Researcher: How does a nanobody hold a surface that mixes helical tyrosines and greasy side chains with charged loops? This one belongs to the C-terminal domain of the Corynebacterium Wadjet protein JetD.

The target sequence is: MPPSHRWLASKVVLYWEDLDSYGLYILDTVRKYLPHTRSVLMDIDTARDHDALAVEEPNPSRFTPARLTSGEADALDYLRSHSAGGCLRIEQERIVFDYAVERLRGV

The starting nanobody is: QVQLVESGGGLVQPGGRLRLSCAASGFTFRQSFMQWYRQSPGTERELVAAIVVGLGFPDYGDSVKGRFTISRDNAKTTVYLEMNSLKPEDTATYYCSAVYRSNPYWGRGTQVTVSS

The two are predicted to dock like this:
């Protein structure tokens, strides 16, 4: 948790939330102001690799993404298309530790 | 218990102004994503504005950009919607919503009516 917006604007910001519509909407909004924000484990590969852990997101956002990477936008499309009119959620806490460590090394 | 209490709705003429408030309690306000939605009878609920409370970063629906401003007061745990240049199509029930720890919560709503 960085304490200063000025510090954030000059550094790479890492963002990691539940992989769901609100997690991606918040990322999209943050990236409007902090364009160098990089997500952790919020891409299509993560979504597919963890689809057995997916649950229905309660009251998902229908936002239209503007500032997601192609991998993040594909993840959102995947999660939406695999729900009956809603969106799926993959909770960050259910992702195996070793998988997360490998991705953090690539940041 | 999470509570969201909207206020500030009313009847106003076209071109007028209103300021809505949403007093929040029962959760860590700075760790939430707060939103305003609106709904007219016979229509789907529409996102009006949102704010990443901890950072103060807003987002707006296309129909209200440039006319509405979302803001927050961390000390009062309150989110505001300043509504300017109001139009009859802005007539709706306005709902405050909080997303906290991935769970959405909703207020009861406040009515805004824009009519000459």

Modeller: It has to cover the nonpolar parts while giving polar groups partners. Every structure and binding outcome here is a computed prediction, with no assay behind it. Numbering runs sequentially along each chain, without an antibody scheme.

Researcher: In the binder's CDR2, Pro58 rests on target Tyr33 and hydrogen-bonds to it through the backbone. Does Pro58 to Asn weaken or strengthen the grip?

Modeller: It weakens the predicted grip. Asn hydrogen-bonds to target Tyr33 and Lys32, and binder Leu55 and Phe57 reach target His5, but the packing on Tyr33 goes. Proline's ring probably matters more.

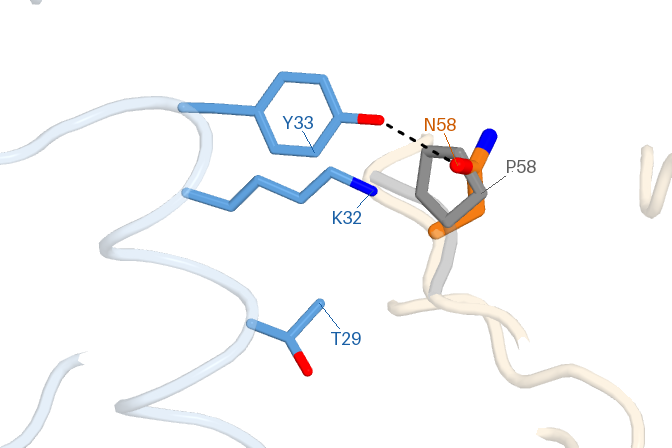
Pro58 to Asn near target Lys32 and Tyr33, with the old side chain gray, the new one orange and target residues blue. Throughout, dashed lines are the polar contacts of just the one model drawn; the text counts only contacts that most of the models share.

Researcher: Binder Asp59 hydrogen-bonds to target Tyr25 and forms a salt bridge with Lys32. Does Asp59 to Glu undermine the running best, still our starting design?

Modeller: Yes, severely: no reliable pose is predicted. The charge is unchanged, so the extra carbon probably misplaces the carboxylate.

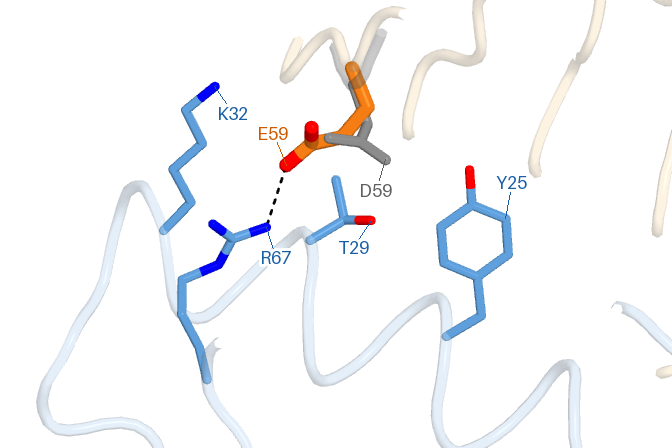
Asp59 to Glu near target Tyr25 and Lys32.

Researcher: What verdict would you give Asp59 to Arg, facing that same pair?

Modeller: Very unfavourable; predicted binding collapses, with no dependable placement. A long positive side chain presumably fits badly beside target Lys32.

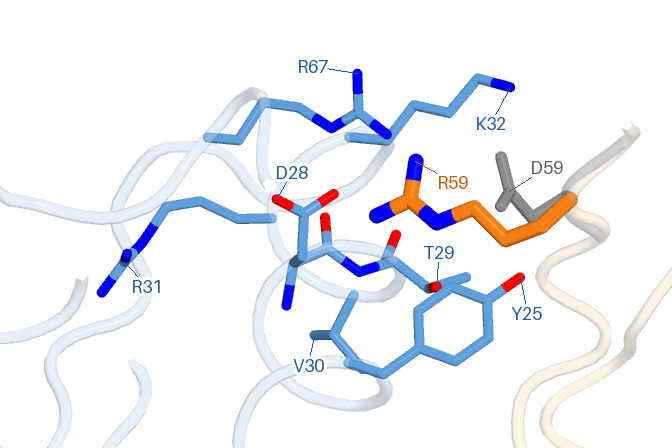
Asp59 to Arg, laid onto the earlier pose, near target Tyr25, Lys32 and Arg67.

Researcher: Binder Phe57, in CDR2, lies against target Tyr33 and Leu34. Does Phe57 to Met, together with Asp59 to Ala, loosen or tighten the hold?

Modeller: It loosens the modelled hold greatly, leaving the pose uncertain. An aromatic ring and the salt-bridging carboxylate vanish together, so I cannot divide the blame.

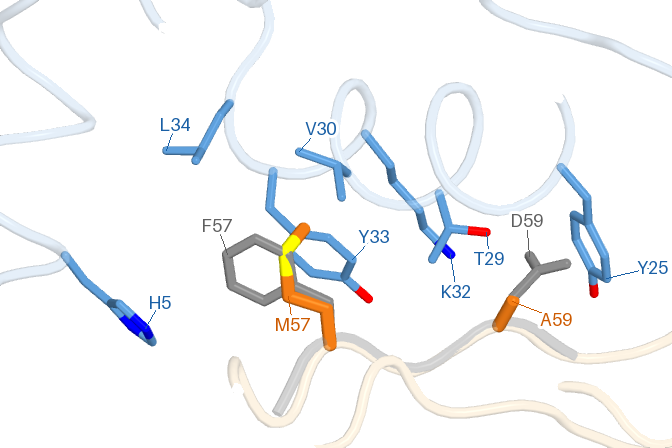
Phe57 to Met and Asp59 to Ala, laid onto the earlier pose, near target Tyr25, Lys32, Tyr33 and Leu34.

Researcher: Binder Val52, also in CDR2, touches target Thr29. Do Val52 to Ile and Phe57 to Leu undermine the running best?

Modeller: Yes, predicted binding falls. Ile adds target Ile26 and Val30, while Leu keeps Tyr33 but loses Leu34. The added packing may not repay the missing ring.

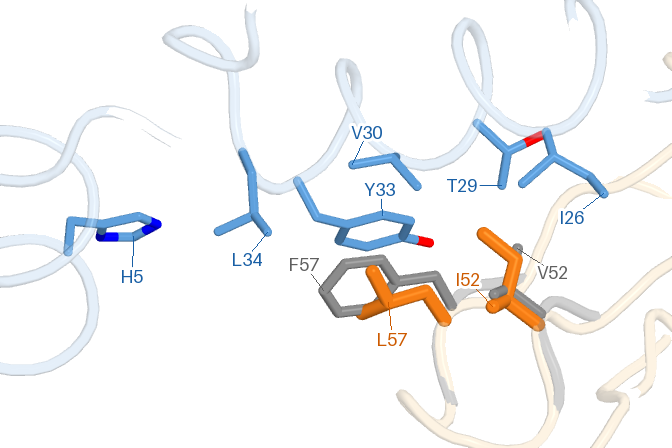
Val52 to Ile and Phe57 to Leu near target Ile26, Thr29, Val30, Tyr33 and Leu34.

Researcher: Binder Pro104, in CDR3, sits against the target's Pro58 and Asn59. Your verdict on Pro104 to Gly with Phe57 to Leu?

Modeller: Unfavourable; computed binding goes down. Leu touches target Val30 and Tyr33, and Gly makes no lasting contact. Both mutations remove nonpolar surface, and either could be responsible.

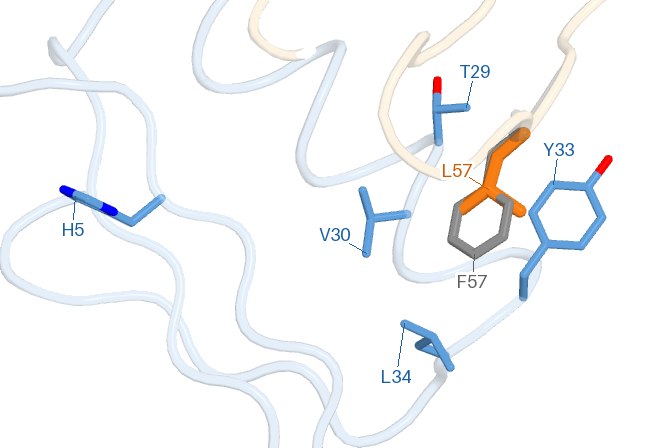
Phe57 to Leu near target Val30, Tyr33 and Leu34.

Researcher: Binder Leu55, in CDR2, only grazes target Leu8 and Val30. Does Leu55 to Asn, with Pro58 to Val beside target Tyr33, weaken or strengthen the grip?

Modeller: It weakens the predicted grip sharply, and no convincing pose emerges. Losing proline's rigidity could explain that, but so could a polar amide among greasy neighbours.

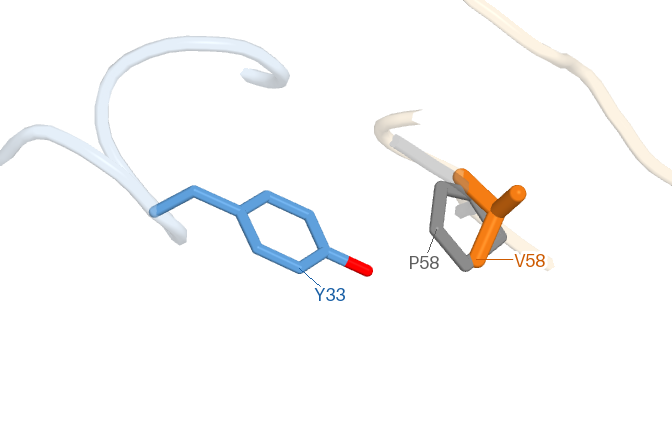
Pro58 to Val near target Tyr33.

Researcher: Binder Phe33, in CDR1, covers target Tyr22, Tyr25 and Ile26, while CDR3's Asn103 brushes target Pro58 and Arg89. Do Phe33 to Ala and Asn103 to Gln undermine the running best?

Modeller: Yes, badly; the predicted complex becomes unreliable. I suspect the hollow left by the ring, though this mutant doesn't isolate it.

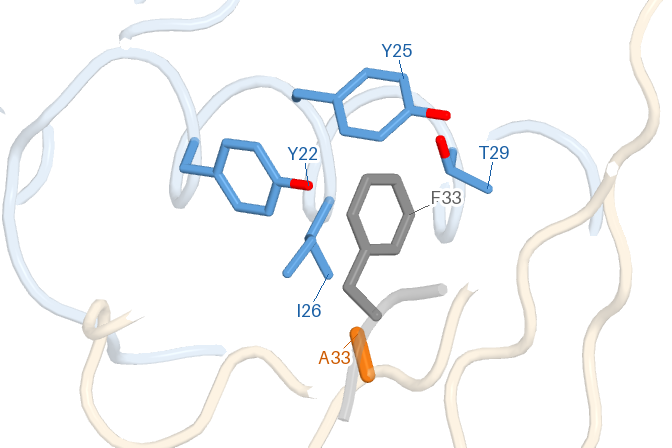
Phe33 to Ala near target Tyr22, Tyr25 and Ile26.

Researcher: Binder Ala50, in CDR2, just reaches target Tyr25. What verdict for Ala50 to Trp?

Modeller: Strongly unfavourable in the prediction, with no trustworthy pose. There is probably no room for an indole against that helix: light contact need not mean empty space.

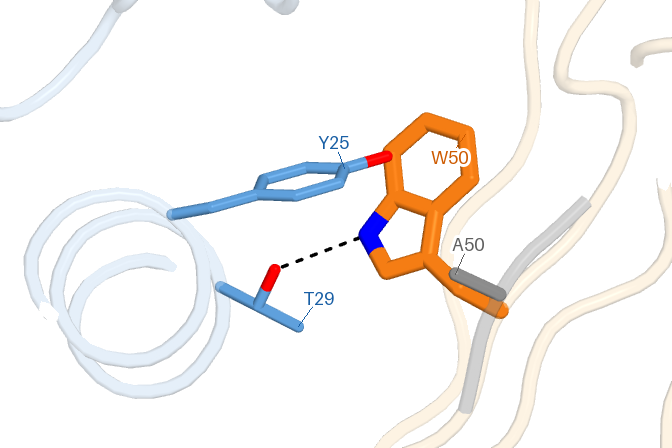
Ala50 to Trp near target Tyr25 and Thr29.

Researcher: Binder Ser102, in CDR3, hydrogen-bonds to target Asp18 and, through the backbone, Arg89. Does Ser102 to Asp, with Phe57 to Ile beside target Tyr33 and Leu34, loosen or tighten the hold?

Modeller: The expected hold is far looser, and the placement doubtful. Ile lacks the flat ring and Asp brings negative charge near target Asp18, but their effects can't be separated.

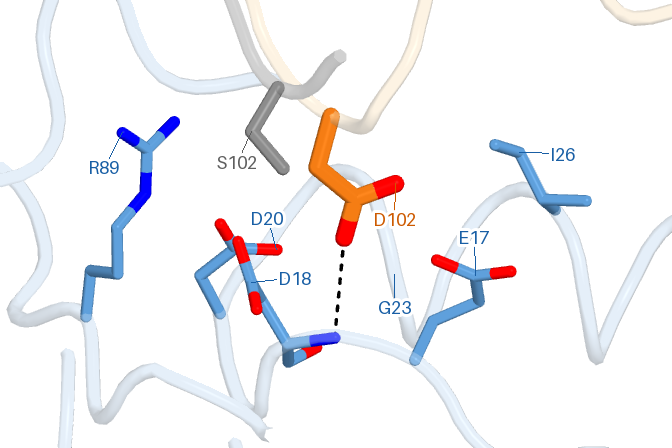
Ser102 to Asp near target Asp18, Asp20 and Arg89.

Researcher: Does Phe33 to Trp, over target Tyr22, Tyr25 and Ile26, undermine the running best?

Modeller: Yes, heavily; no credible pose is predicted. Taken with the alanine mutant, this suggests a space sized for a phenyl ring.

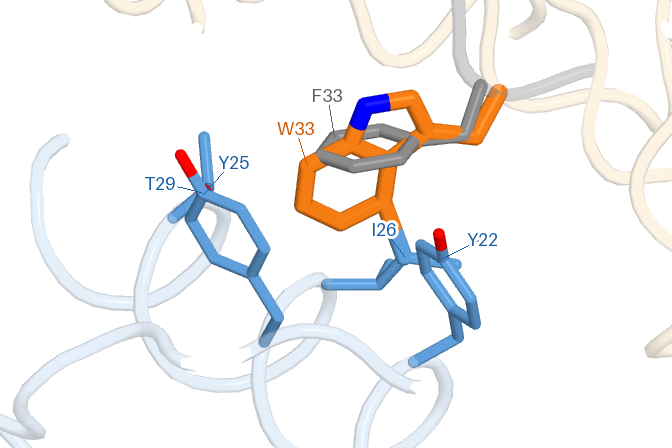
Phe33 to Trp near target Tyr22, Tyr25 and Ile26.

Researcher: Binder Ser102 meets target Asp18 and Arg89, and Pro104 meets target Pro58 and Asn59. Your verdict on Ser102 to Asn with Pro104 to Leu?

Modeller: Favourable; predicted binding goes up, and both mutations enter the running best. Asn keeps both hydrogen bonds and also packs against target Arg89. Leu touches only target Asn59, and binder Phe57 gains target His5. The extra packing may help, but neither mutation earns the credit alone.

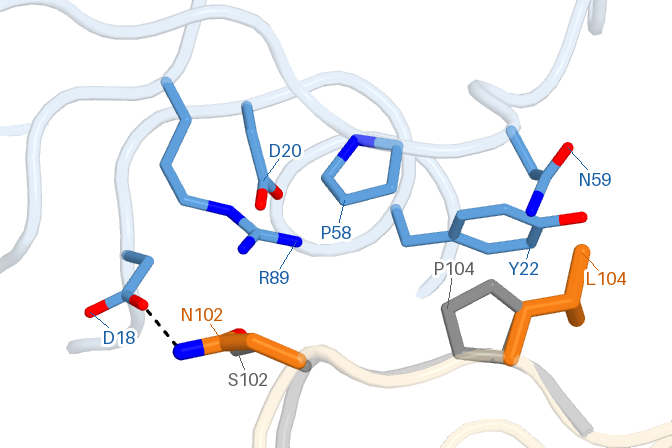
Ser102 to Asn and Pro104 to Leu near target Asp18, Pro58, Asn59 and Arg89.

Researcher: Binder Phe57 now touches target Pro2, His5, Val30, Tyr33 and Leu34. Does Phe57 to Leu by itself weaken or strengthen the grip?

Modeller: It weakens the modelled grip. Leu keeps only Val30 and Tyr33, apparently too small to span the patch. That may also help explain the earlier pairs containing it.

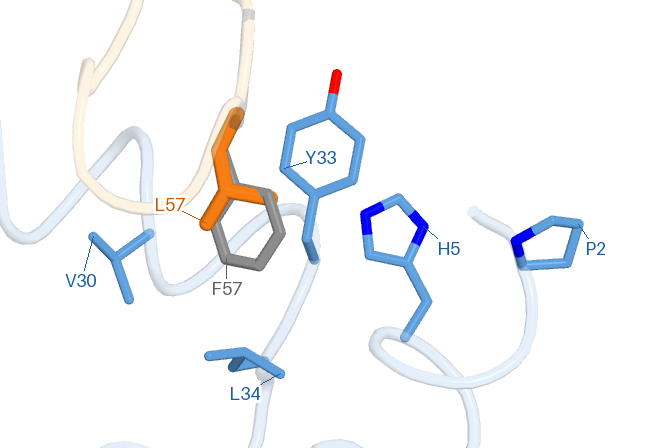
Phe57 to Leu near target Pro2, His5, Val30, Tyr33 and Leu34.

Researcher: Binder Asp59 now packs on target Tyr25, besides its hydrogen bond there and its bridge to Lys32. Does Asp59 to Thr undermine the running best?

Modeller: Yes, drastically, with no settled pose predicted. A hydroxyl cannot form the salt bridge. Since Glu also fares badly, the position seems to need both charge and short reach.

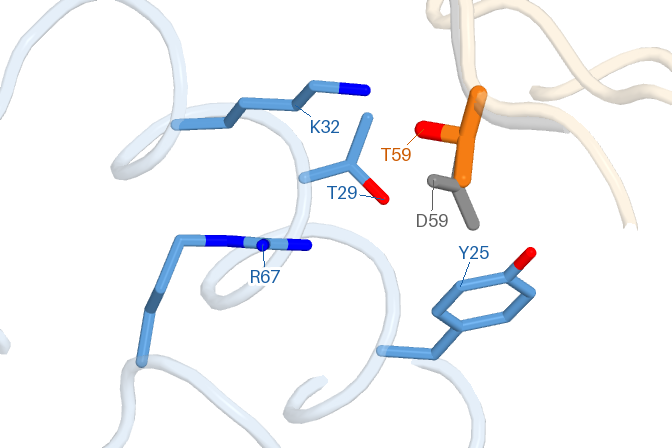
Asp59 to Thr, laid onto the earlier pose, near target Tyr25 and Lys32.

Researcher: What verdict for Pro58 to Arg, replacing the binder's ring against target Tyr33?

Modeller: Unfavourable; expected binding drops. The backbone hydrogen bond survives, but the packing on Tyr33 goes, and binder Phe57 loses target His5. Proline may help position its neighbour.

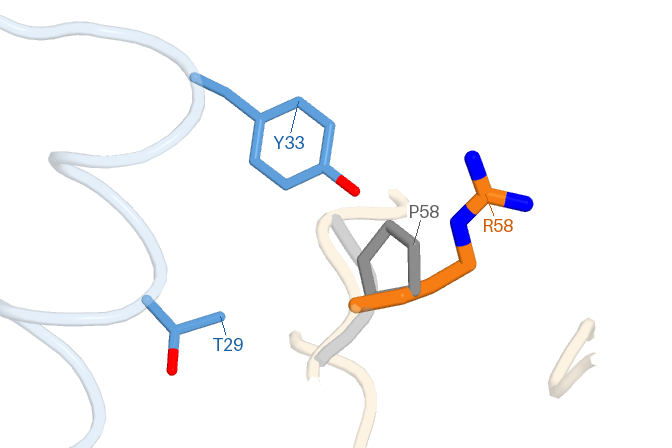
Pro58 to Arg near target Thr29 and Tyr33.

Researcher: Does Phe57 to Asp, in the patch around target Val30, Tyr33 and Leu34, loosen or tighten the hold?

Modeller: It loosens the computed hold enormously, leaving no believable pose. A small charged group probably covers little of that patch and is costly to strip of water.

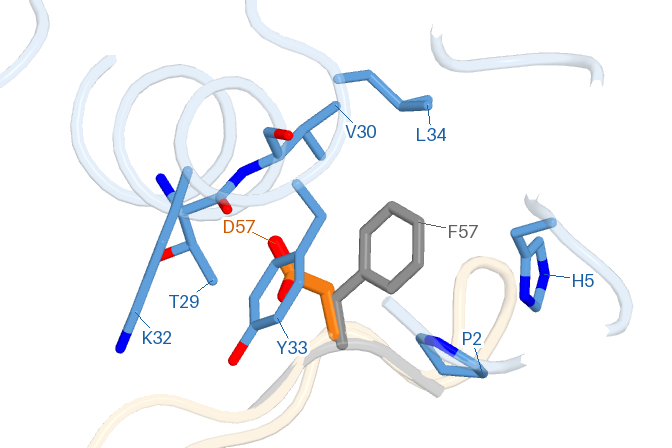
Phe57 to Asp, laid onto the earlier pose, near target Val30, Tyr33 and Leu34.

Researcher: Binder Asn102 hydrogen-bonds to target Asp18 and holds Arg89 by packing and a backbone bond. Does Asn102 to Glu undermine the running best?

Modeller: No, it keeps pace in the prediction, though Asn stays. Glu loses the Asp18 bond and sits near the like charges of target Asp18 and Glu91, but retains both Arg89 contacts. Perhaps that positive neighbour offsets the repulsion, which cautions against blaming Asp102 for the earlier collapse.

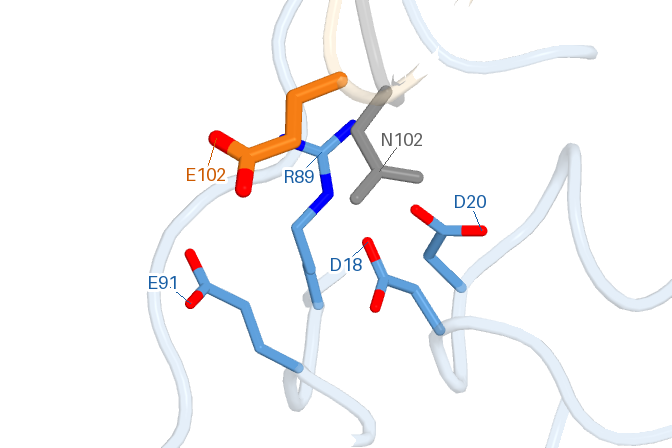
Asn102 to Glu near target Asp18, Arg89 and Glu91.

Researcher: Your verdict on Pro58 to Gln, where the binder's proline leans on target Tyr33?

Modeller: Unfavourable; predicted binding declines. Gln makes backbone hydrogen bonds with target Lys32 and Tyr33 but no longer packs there. Binder Phe57 also loses target His5, and Asn102 its packing on Arg89. Again, polar contacts seem a poor trade for the ring.

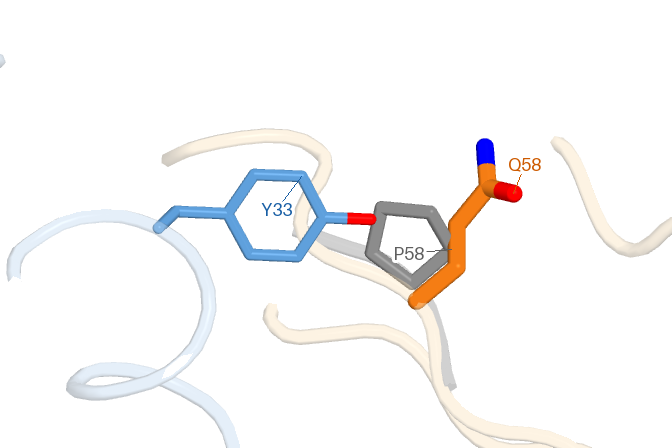
Pro58 to Gln near target Tyr33.

Researcher: Does Asn102 to Arg, at the binder's contact with target Asp18 and Arg89, weaken or strengthen the grip?

Modeller: It strengthens the predicted grip and joins the running best. Arg forms salt bridges with target Asp18, Glu91 and Glu93, packs against Asp18, Arg89 and Glu91, and keeps the backbone bond to Arg89. Reaching the acidic cluster probably outweighs the like charge of Arg89.

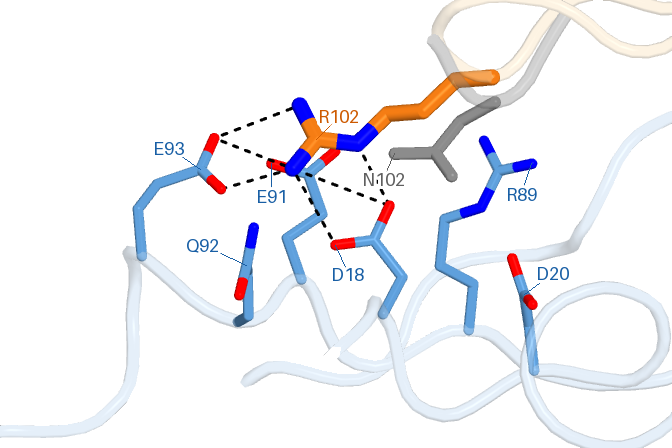
Asn102 to Arg near target Asp18, Arg89, Glu91 and Glu93.

Researcher: Which design comes out best overall?

Modeller: The one carrying Ser102 to Arg and Pro104 to Leu. It is predicted to bind far better than the start, with a confidently modelled interface.

Its sequence is: QVQLVESGGGLVQPGGRLRLSCAASGFTFRQSFMQWYRQSPGTERELVAAIVVGLGFPDYGDSVKGRFTISRDNAKTTVYLEMNSLKPEDTATYYCSAVYRRNLYWGRGTQVTVSS

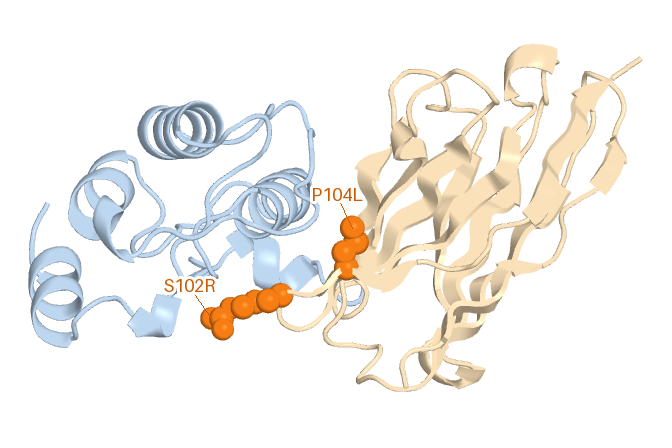
The whole final complex, with the target pale blue, the binder pale orange and side chains that differ from the start as orange spheres.

Researcher: So what does this target want from a binder?

Modeller: The predictions favour close-fitting nonpolar side chains along its tyrosine-rich helix: binder Phe33 over target Tyr22, Tyr25 and Ile26, Phe57 across Val30, Tyr33 and Leu34, and Pro58 against Tyr33, with small Ala50 beside Tyr25. Binder Asp59 supplies a short acid for target Tyr25 and Lys32.

The binder's Gln35 and Tyr37 hydrogen-bond to target Tyr22, Val99 and Leu47 pack on Tyr22 and Tyr25 respectively, and Glu44 pairs with target Arg62, though none of these is varied here.

In CDR3, the predictions favour a long positive side chain at binder position 102, reaching target Asp18, Glu91 and Glu93. Leu104 accompanies it, with its own contribution unresolved. They argue against tryptophan at binder positions 33 and 50, smaller or charged replacements for Phe57, trading Pro58 for polar residues, and changing the length or charge of Asp59.